The starting design is a 77-residue helical minibinder set against a response regulator from a Verrucomicrobiota bacterium.

Target: MKSESNQRTVGLMTEGERSLYILVVEDHPDTRRALEMFLQALGHELKLASDVKAALDLAAAGRRFDLLLSDLRLPDGNGWDLLRRLEESGRRPQQAIAISGWSSENDLAKSKGAGFRAHLIKPLAPETLIAALVEVTEAILSEERTEAVQDYTAEIDSSRRTDA

Starting design: EREEREERYRREFLEVVEELAKAVDSKEAEKVVKKLIEDYERYRRYRGFEAKEFYMQILIYFARILLKRLKKKKKKR

Predicted starting complex, target first:
């Protein structure tokens, strides 16, 4: 398997990978732009927010996001509270990834306890973000495969009873 | 150390682009290589170190993917 230019990578990613609807919450404009460029080139659809309030407004306004990619420290709150408030409003994205400049054991434990699948340390590296995105995508696809297997098993069971 | 990492990334990117230029066999691929070079030039002027290293790593990542695809295409002939 090979990926190529942003043209070819985007085309192949779209055809061979799950395109995610991602809410990106990052207050630093340079980092927000870099995330935008990277994630769009991978074929994902984005909404961008610079703080908790904007993120909540975006989550309330449209279809449910597949992924929350959020900085933990924001000018009007923190990413742990953001995910909790999204859950309380019934608007929690299916998966969540935390980004932080801090890596204390307490911060990591808080991220896991809040329901973040991954906690990424700034400055970000593409490989680290890609690995987290793979985990998120695999979680979604694994759920779909489990449902398909259960449906198939039920159909086979019903078919064998009829034949018998 | 920061300066050394930036210089290593610069050399790595330029080496991959040189290989890309040798492997390119279409106008479409040529446009993508030109865009990578343009993005590299914009990255060099980018302020704020927090995003600079991430941008460079993104450019290298995509350049390598493109190179792998072009080499695979030639082998299939």
């Amino acid at each position: 398997m090979k990926s190529e230019s942003n043209q070819r990578t985007v085309g192949l990613m779209t055809e061979g990978e799950r395109s995610l609807y991602i809410l990106v919450v990052e207050d630093h404009p340079d980092t927000r732009r870099a995330l935008e460029m990277f994630l769009q080139a991978l074929g994902h659809e984005l909404k961008l927010a610079s703080d908790v309030k904007a993120a909540l407004d975006l989550a309330a306004a449209g279809r449910r996001f597949d992924l929350l990619l959020s900085d933990l420290r924001l000018p009007d709150g923190n990413g742990w509270d953001l995910l909790r408030r999204l859950e309380e409003s019934g608007r929690r994205p299916q998966q969540a990834i935390a980004i932080s400049g801090w890596s204390s054991e307490n911060d990591l434990a808080k991220s896991k306890g809040a329901g973040f699948r991954a906690h990424l340390i700034k400055p970000l590296a593409p490989e680290t973000l890609i690995a987290a995105l793979v985990e998120v995508t695999e979680a979604i696809l694994s759920e779909e495969r489990t449902e398909a297997v259960q449906d198939y098993t039920a159909e086979i069971d019903s078919s064998r009873r009829t034949d018998a | 150390e920061r300066e050394e990492r930036e210089e290593r990334y610069r050399r790595e990117f330029l080496e991959v682009v040189e290989e890309l230029a040798k492997a390119v066999d279409s106008k479409e691929a040529e446009k993508v290589v030109k865009k990578l070079i343009e993005d590299y030039e914009r990255y060099r002027r980018y302020r704020g170190f927090e995003a600079k290293e991430f941008y460079m790593q993104i450019l290298i990542y995509f350049a390598r993917i493109l190179l792998k695809r072009l080499k695979k295409k030639k082998k299939k002939r």

The binder's third helix makes most of the contact. Its F54, Y55, I58, Y61 and F62 cover a largely nonpolar target surface that includes A34, L35, M37, F38, L42, P126 and I130. Toward one end, binder Y46 and A51 meet target D30; toward the other, binder R69 rests on target L12. Every structure and binding outcome here is a computational prediction, and none comes from an assay.

## Trial 1: R64→Y

Is the R64→Y variant going to bind the target worse? Yes, it is predicted to. Binder R64, in the third helix, has no lasting contact with the target, yet with tyrosine there the complex cannot be modelled reliably. The contacts don't explain the loss, and the starting design remains the running best.

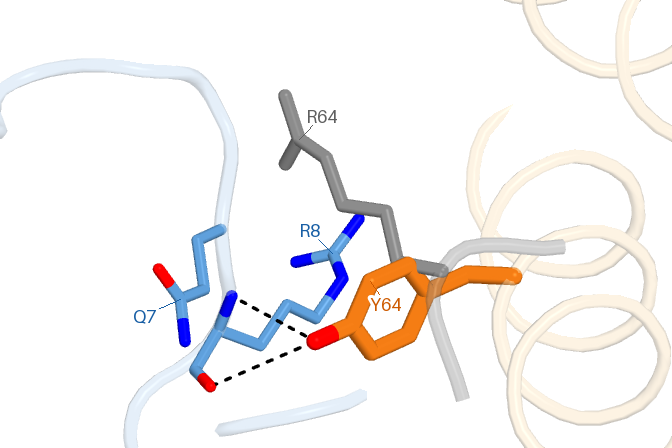
R64→Y near target Q7 and R8, with the old side chain gray, the new one orange and target residues blue. The close-ups each come from a single predicted structure, whose polar contacts are dashed; the text goes by what most predictions agree on, which may be fewer bonds.

## Trial 2: F54→I

Is F54→I likely to gain or lose affinity? The prediction is a large loss. Binder F54 nestles among target A34, L35, L124, A125 and P126, while the isoleucine variant finds no dependable placement. A shorter, branched side chain probably cannot fill the space the ring occupies.

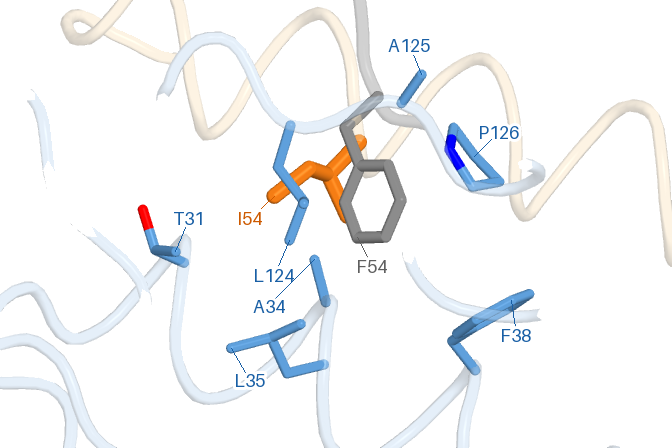
F54→I among target A34, L35, F38, L124 and P126.

## Trial 3: G48→D + I58→A + I65→R

How does G48→D + I58→A + I65→R alter the interaction? It enhances it in the prediction, and all three changes enter the running best.

In the binder's loop, G48 only grazes target D30. D48 lies against target H28 and D30, and its backbone hydrogen-bonds to D30. In the third helix, A58 keeps isoleucine's contact with target F38 and adds P126. Binder I65 had no regular partner, but the longer, polar R65 hydrogen-bonds to the backbone of target M13. Any of these could contribute.

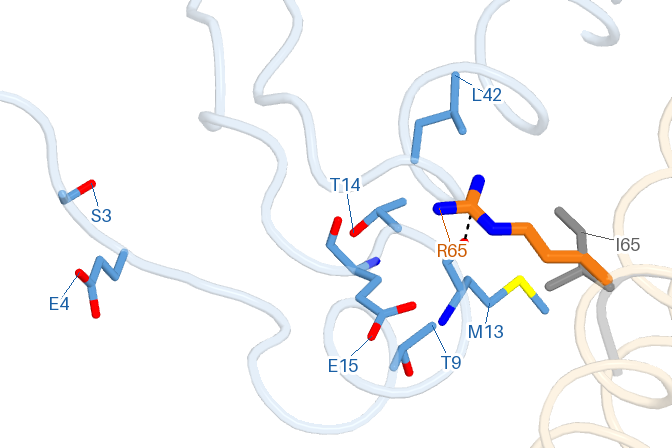
I65→R near target M13, T14, E15 and L42.

## Trial 4: E50→Q

Would E50→Q make a stronger or a weaker candidate? Neither; predicted binding is about equal. Early in the binder's third helix, both side chains lean on target P123, suggesting that this contact needs no charge. E50 stays.

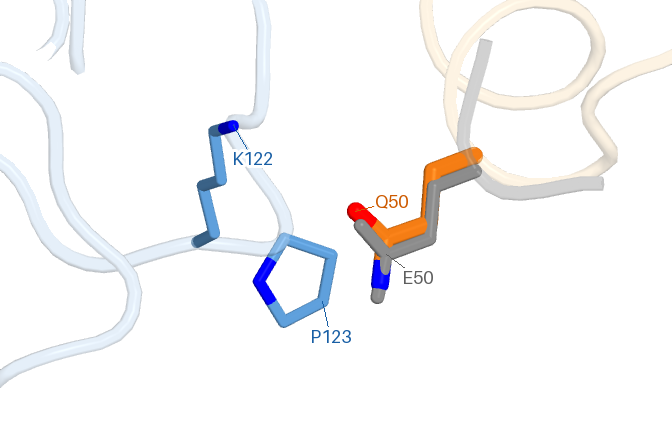
E50→Q beside target K122 and P123.

## Trial 5: D39→Y + A58→L + R69→L

Which way does D39→Y + A58→L + R69→L shift affinity? Sharply downward, by prediction, with no trustworthy bound arrangement. Binder D39, in the second helix, had no stable target contact. Leucine at 58 may crowd target F38 and P126, though the starting design accommodated isoleucine. Leucine at 69 cannot make arginine's hydrogen bond to the target's L12 backbone. The blame cannot be divided here, and none of the changes is kept.

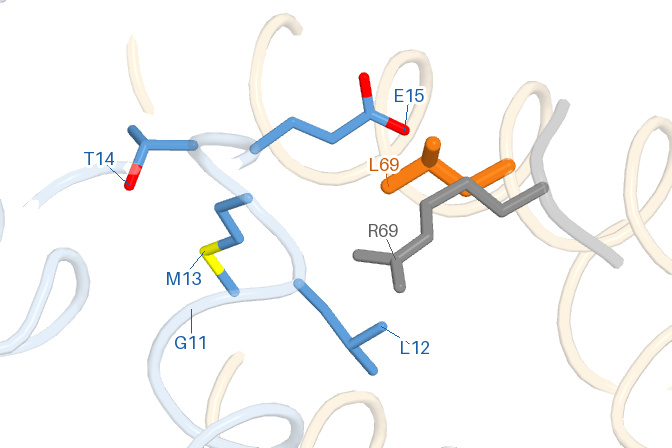
R69→L near target L12, M13 and E15.

## Trial 6: E28→Q + Y46→F

Should you prioritize E28→Q + Y46→F when choosing binders to make? Yes; predicted binding rises, and the pair joins the running best.

In the binder's second helix, Q28 gives up glutamate's salt bridge to target R8 but still touches it and also reaches L12. In the loop, Y46 lay against target D30, whereas F46 extends to R33 and A34 too. Shedding the hydroxyl may let the ring settle closer, though neither change is tested alone. The gain comes despite binder R42 now sitting near the likewise positive target R33.

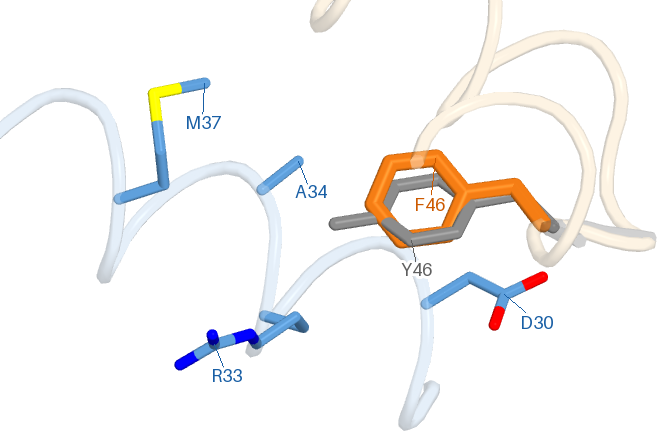
Y46→F with target D30, R33, A34 and M37.

## Trial 7: Q57→W

Is the Q57→W variant going to bind worse? Yes, the prediction is weaker. Binder Q57 touches target P126 from the third helix, and tryptophan touches both A125 and P126. Broader contact brings no benefit, for reasons the contacts leave unclear. Glutamine stays.

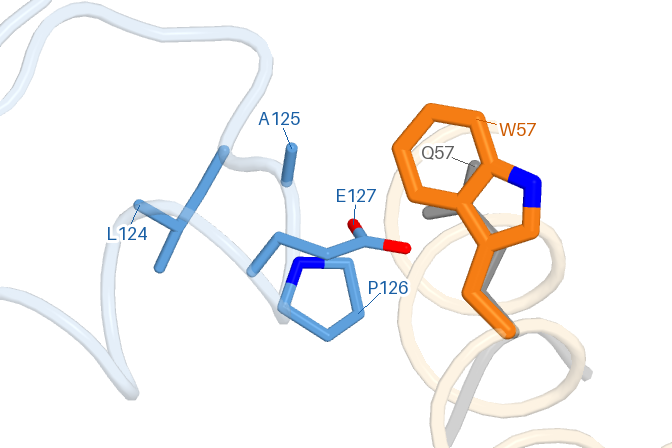
Q57→W beside target A125 and P126.

## Trial 8: A51→K + F54→W + Q57→M

Does A51→K + F54→W + Q57→M gain or lose affinity? It is expected to lose a great deal, and the variant has no convincing position on the target. Binder A51 sits against target D30, perhaps leaving little room for lysine despite the complementary charge. Tryptophan may overfill F54's pocket, which in the running best also includes target F38 and L129. Methionine replaces the glutamine next to target P126. No single culprit can be named, and all three are dropped.

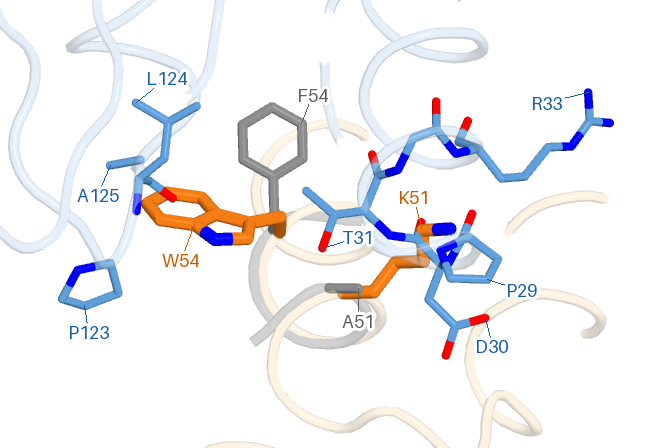
F54→W and A51→K, laid onto the earlier design's pose, near target D30, T31, P123 and L124.

## Trial 9: F54→M

What does F54→M do to the interaction? It greatly diminishes it in the model. Methionine still reaches target A34, L35 and L124, but loses F38, A125, P126 and L129. Elsewhere, binder Y61 picks up target P126 and binder L36 leaves target M13. As with isoleucine, being nonpolar is apparently not enough: the pocket seems to need phenylalanine's flat shape, so F54 remains.

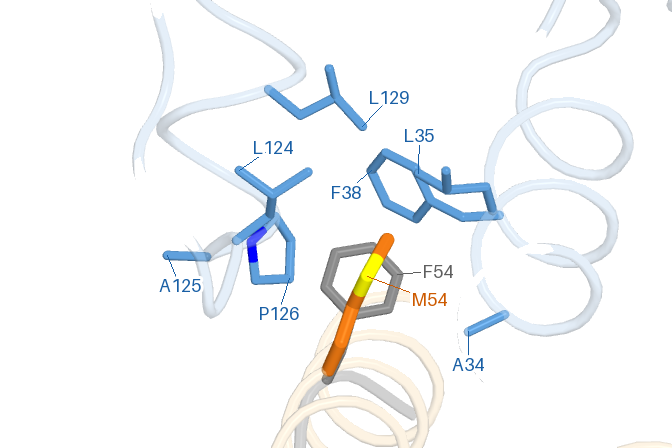
F54→M among target A34, L35, F38, L124, P126 and L129.

## Trial 10: A58→E

Would A58→E be a stronger or a weaker candidate? Far weaker, the prediction says, with no reliable bound structure. Binder A58 faces target F38. Glutamate would probably bury a charge against that nonpolar ring, giving up water with little in return. Alanine is retained.

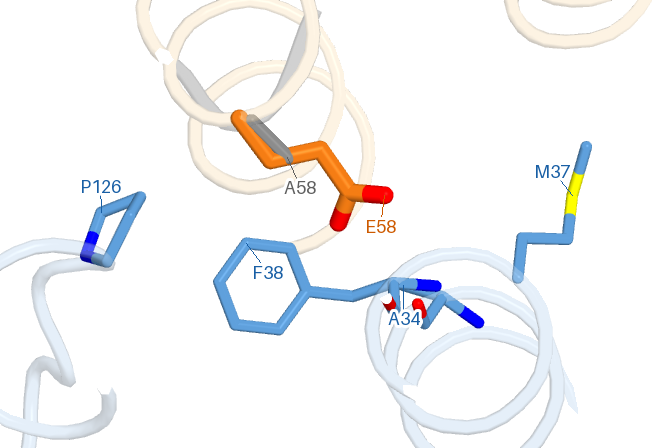
A58→E near target A34, M37, F38 and P126.

## Trial 11: F62→L

In which direction does F62→L move affinity? Strongly upward, as computed, making this the running best. Leucine meets the same target residues as phenylalanine: M13, F38, A41 and L42.

The differences appear around it. Binder L59 gains contact with target M37, binder Y61 with F38 and binder R65 with L42, while binder R69 slips off L12. The smaller side chain plausibly lets the whole third helix seat more snugly.

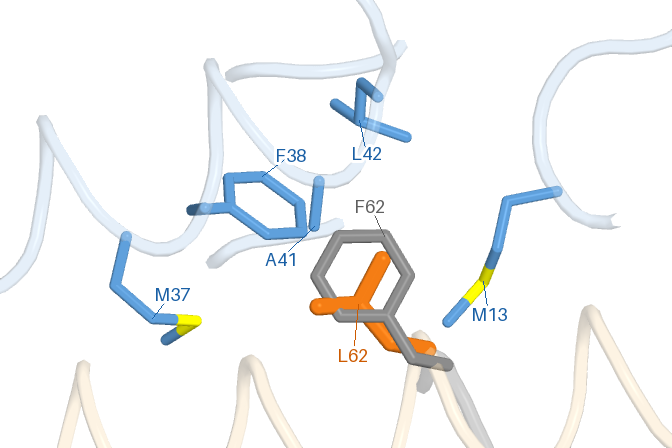
F62→L among target M13, F38, A41 and L42.

## Trial 12: Q28→E + R47→E

Should Q28→E + R47→E be a priority? There is no particular reason, since predicted binding holds. Either residue at binder position 28 touches target L12. Loop position 47 hydrogen-bonds to target D30 through its backbone, which may be why reversing its charge is tolerated. The neutral result hints that Y46→F mattered more in trial 6, without proving it. Neither change is kept.

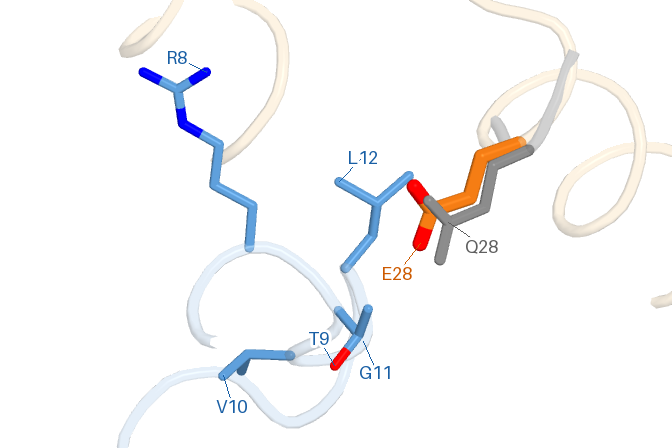
Q28→E near target R8, T9 and L12.

## Trial 13: R47→K + L62→A

Is R47→K + L62→A going to bind worse? Yes, much worse in the prediction, so both are discarded. Binder K47 preserves the charge and the backbone bond to target D30. Binder A62, however, only brushes target M13 and A41, and loses F38 and L42. An underfilled pocket is the likelier cause: trimming phenylalanine to leucine helps, but alanine seems to go too far.

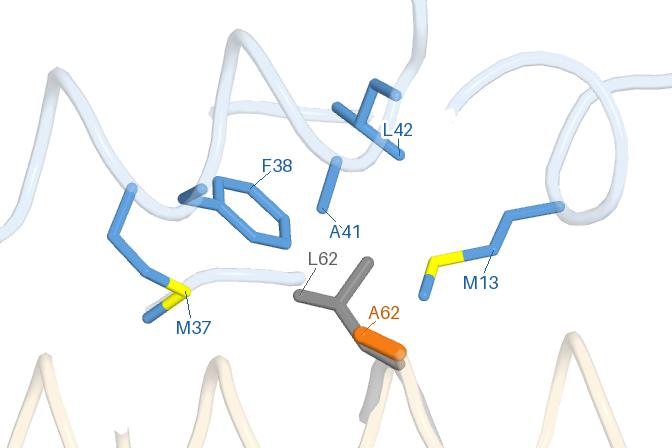
L62→A among target M13, F38, A41 and L42.

## Trial 14: R69→F

Is R69→F likely to gain or lose affinity? Neither; the computed affinity is about level. Binder R69 rests on target M13 and hydrogen-bonds to the backbones of M13 and E15. Phenylalanine trades all this for contact with target L12, and binder R65 loses touch with target L42. Those exposed hydrogen bonds may be worth little, since water competes for them. R69 stays.

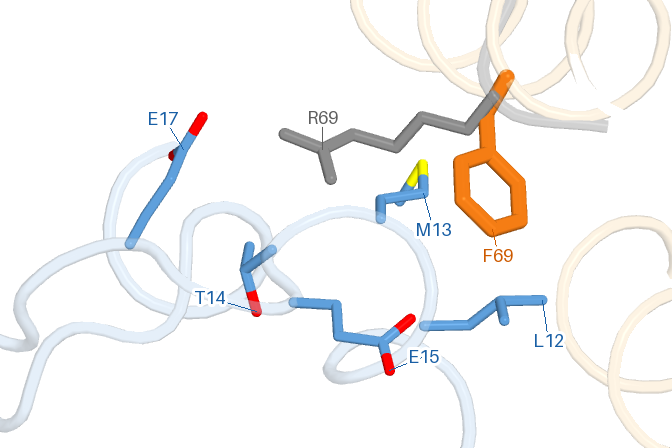
R69→F near target L12, M13 and E15.

## Trial 15: K31→R + R69→L

How does K31→R + R69→L alter the interaction? The prediction is essentially unchanged, and neither is adopted. In the binder's second helix, K31 skims target T9, while R31 has no persistent contact. Nor does binder L69. Binder L62 shifts from target M13 to L12, binder V32 leaves target T9, and binder R65 loses its bond to M13. These peripheral contacts look dispensable, which also suggests R69→L was not the main problem in trial 5.

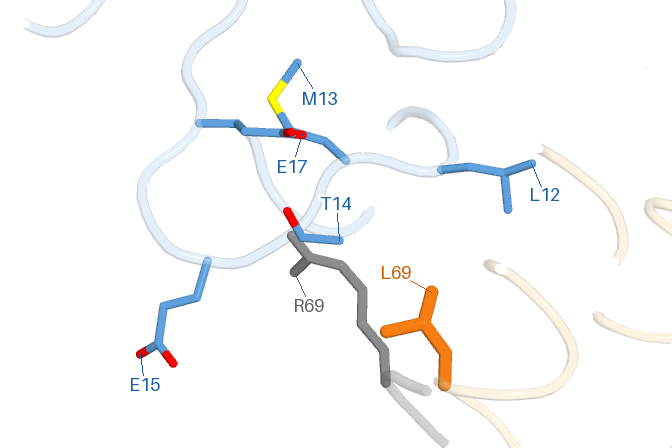
R69→L beside target L12, M13, E15 and E17.

## What this target wants

The best design overall comes from trial 11 and carries E28→Q + Y46→F + G48→D + I58→A + F62→L + I65→R. Its interface is modelled with confidence, and it is predicted to bind far better than the start.

Final design: EREEREERYRREFLEVVEELAKAVDSKQAEKVVKKLIEDYERYRRFRDFEAKEFYMQALIYLARRLLKRLKKKKKKR

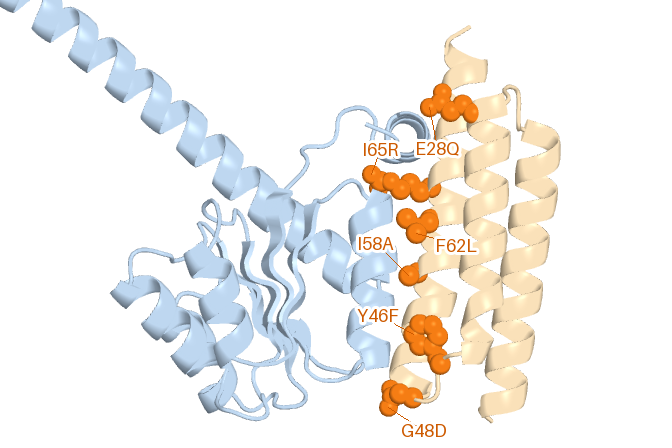
The final complex, with the target pale blue, the binder pale orange and side chains that differ from the start as orange spheres.

The predictions favor a closely fitted nonpolar face on the binder's third helix. Position 54 wants phenylalanine in the pocket around target L35, L124 and P126. Position 62 prefers a medium-sized leucine against target M13, F38, A41 and L42. Between them, position 58 does well with an uncharged alanine facing target F38.

Around that core, the favored design places F46 and D48 by target D30, and R65 where it bonds to the target's M13 backbone and forms a salt bridge with E17, though each arrived alongside other changes. Binder positions 28, 31, 47, 50 and 69 appear more forgiving.

The predictions argue against replacing F54, putting glutamate at 58, shrinking 62 to alanine, or adding tryptophan at 57 or tyrosine at 64. On this target, they reward a good fit more than extra bulk.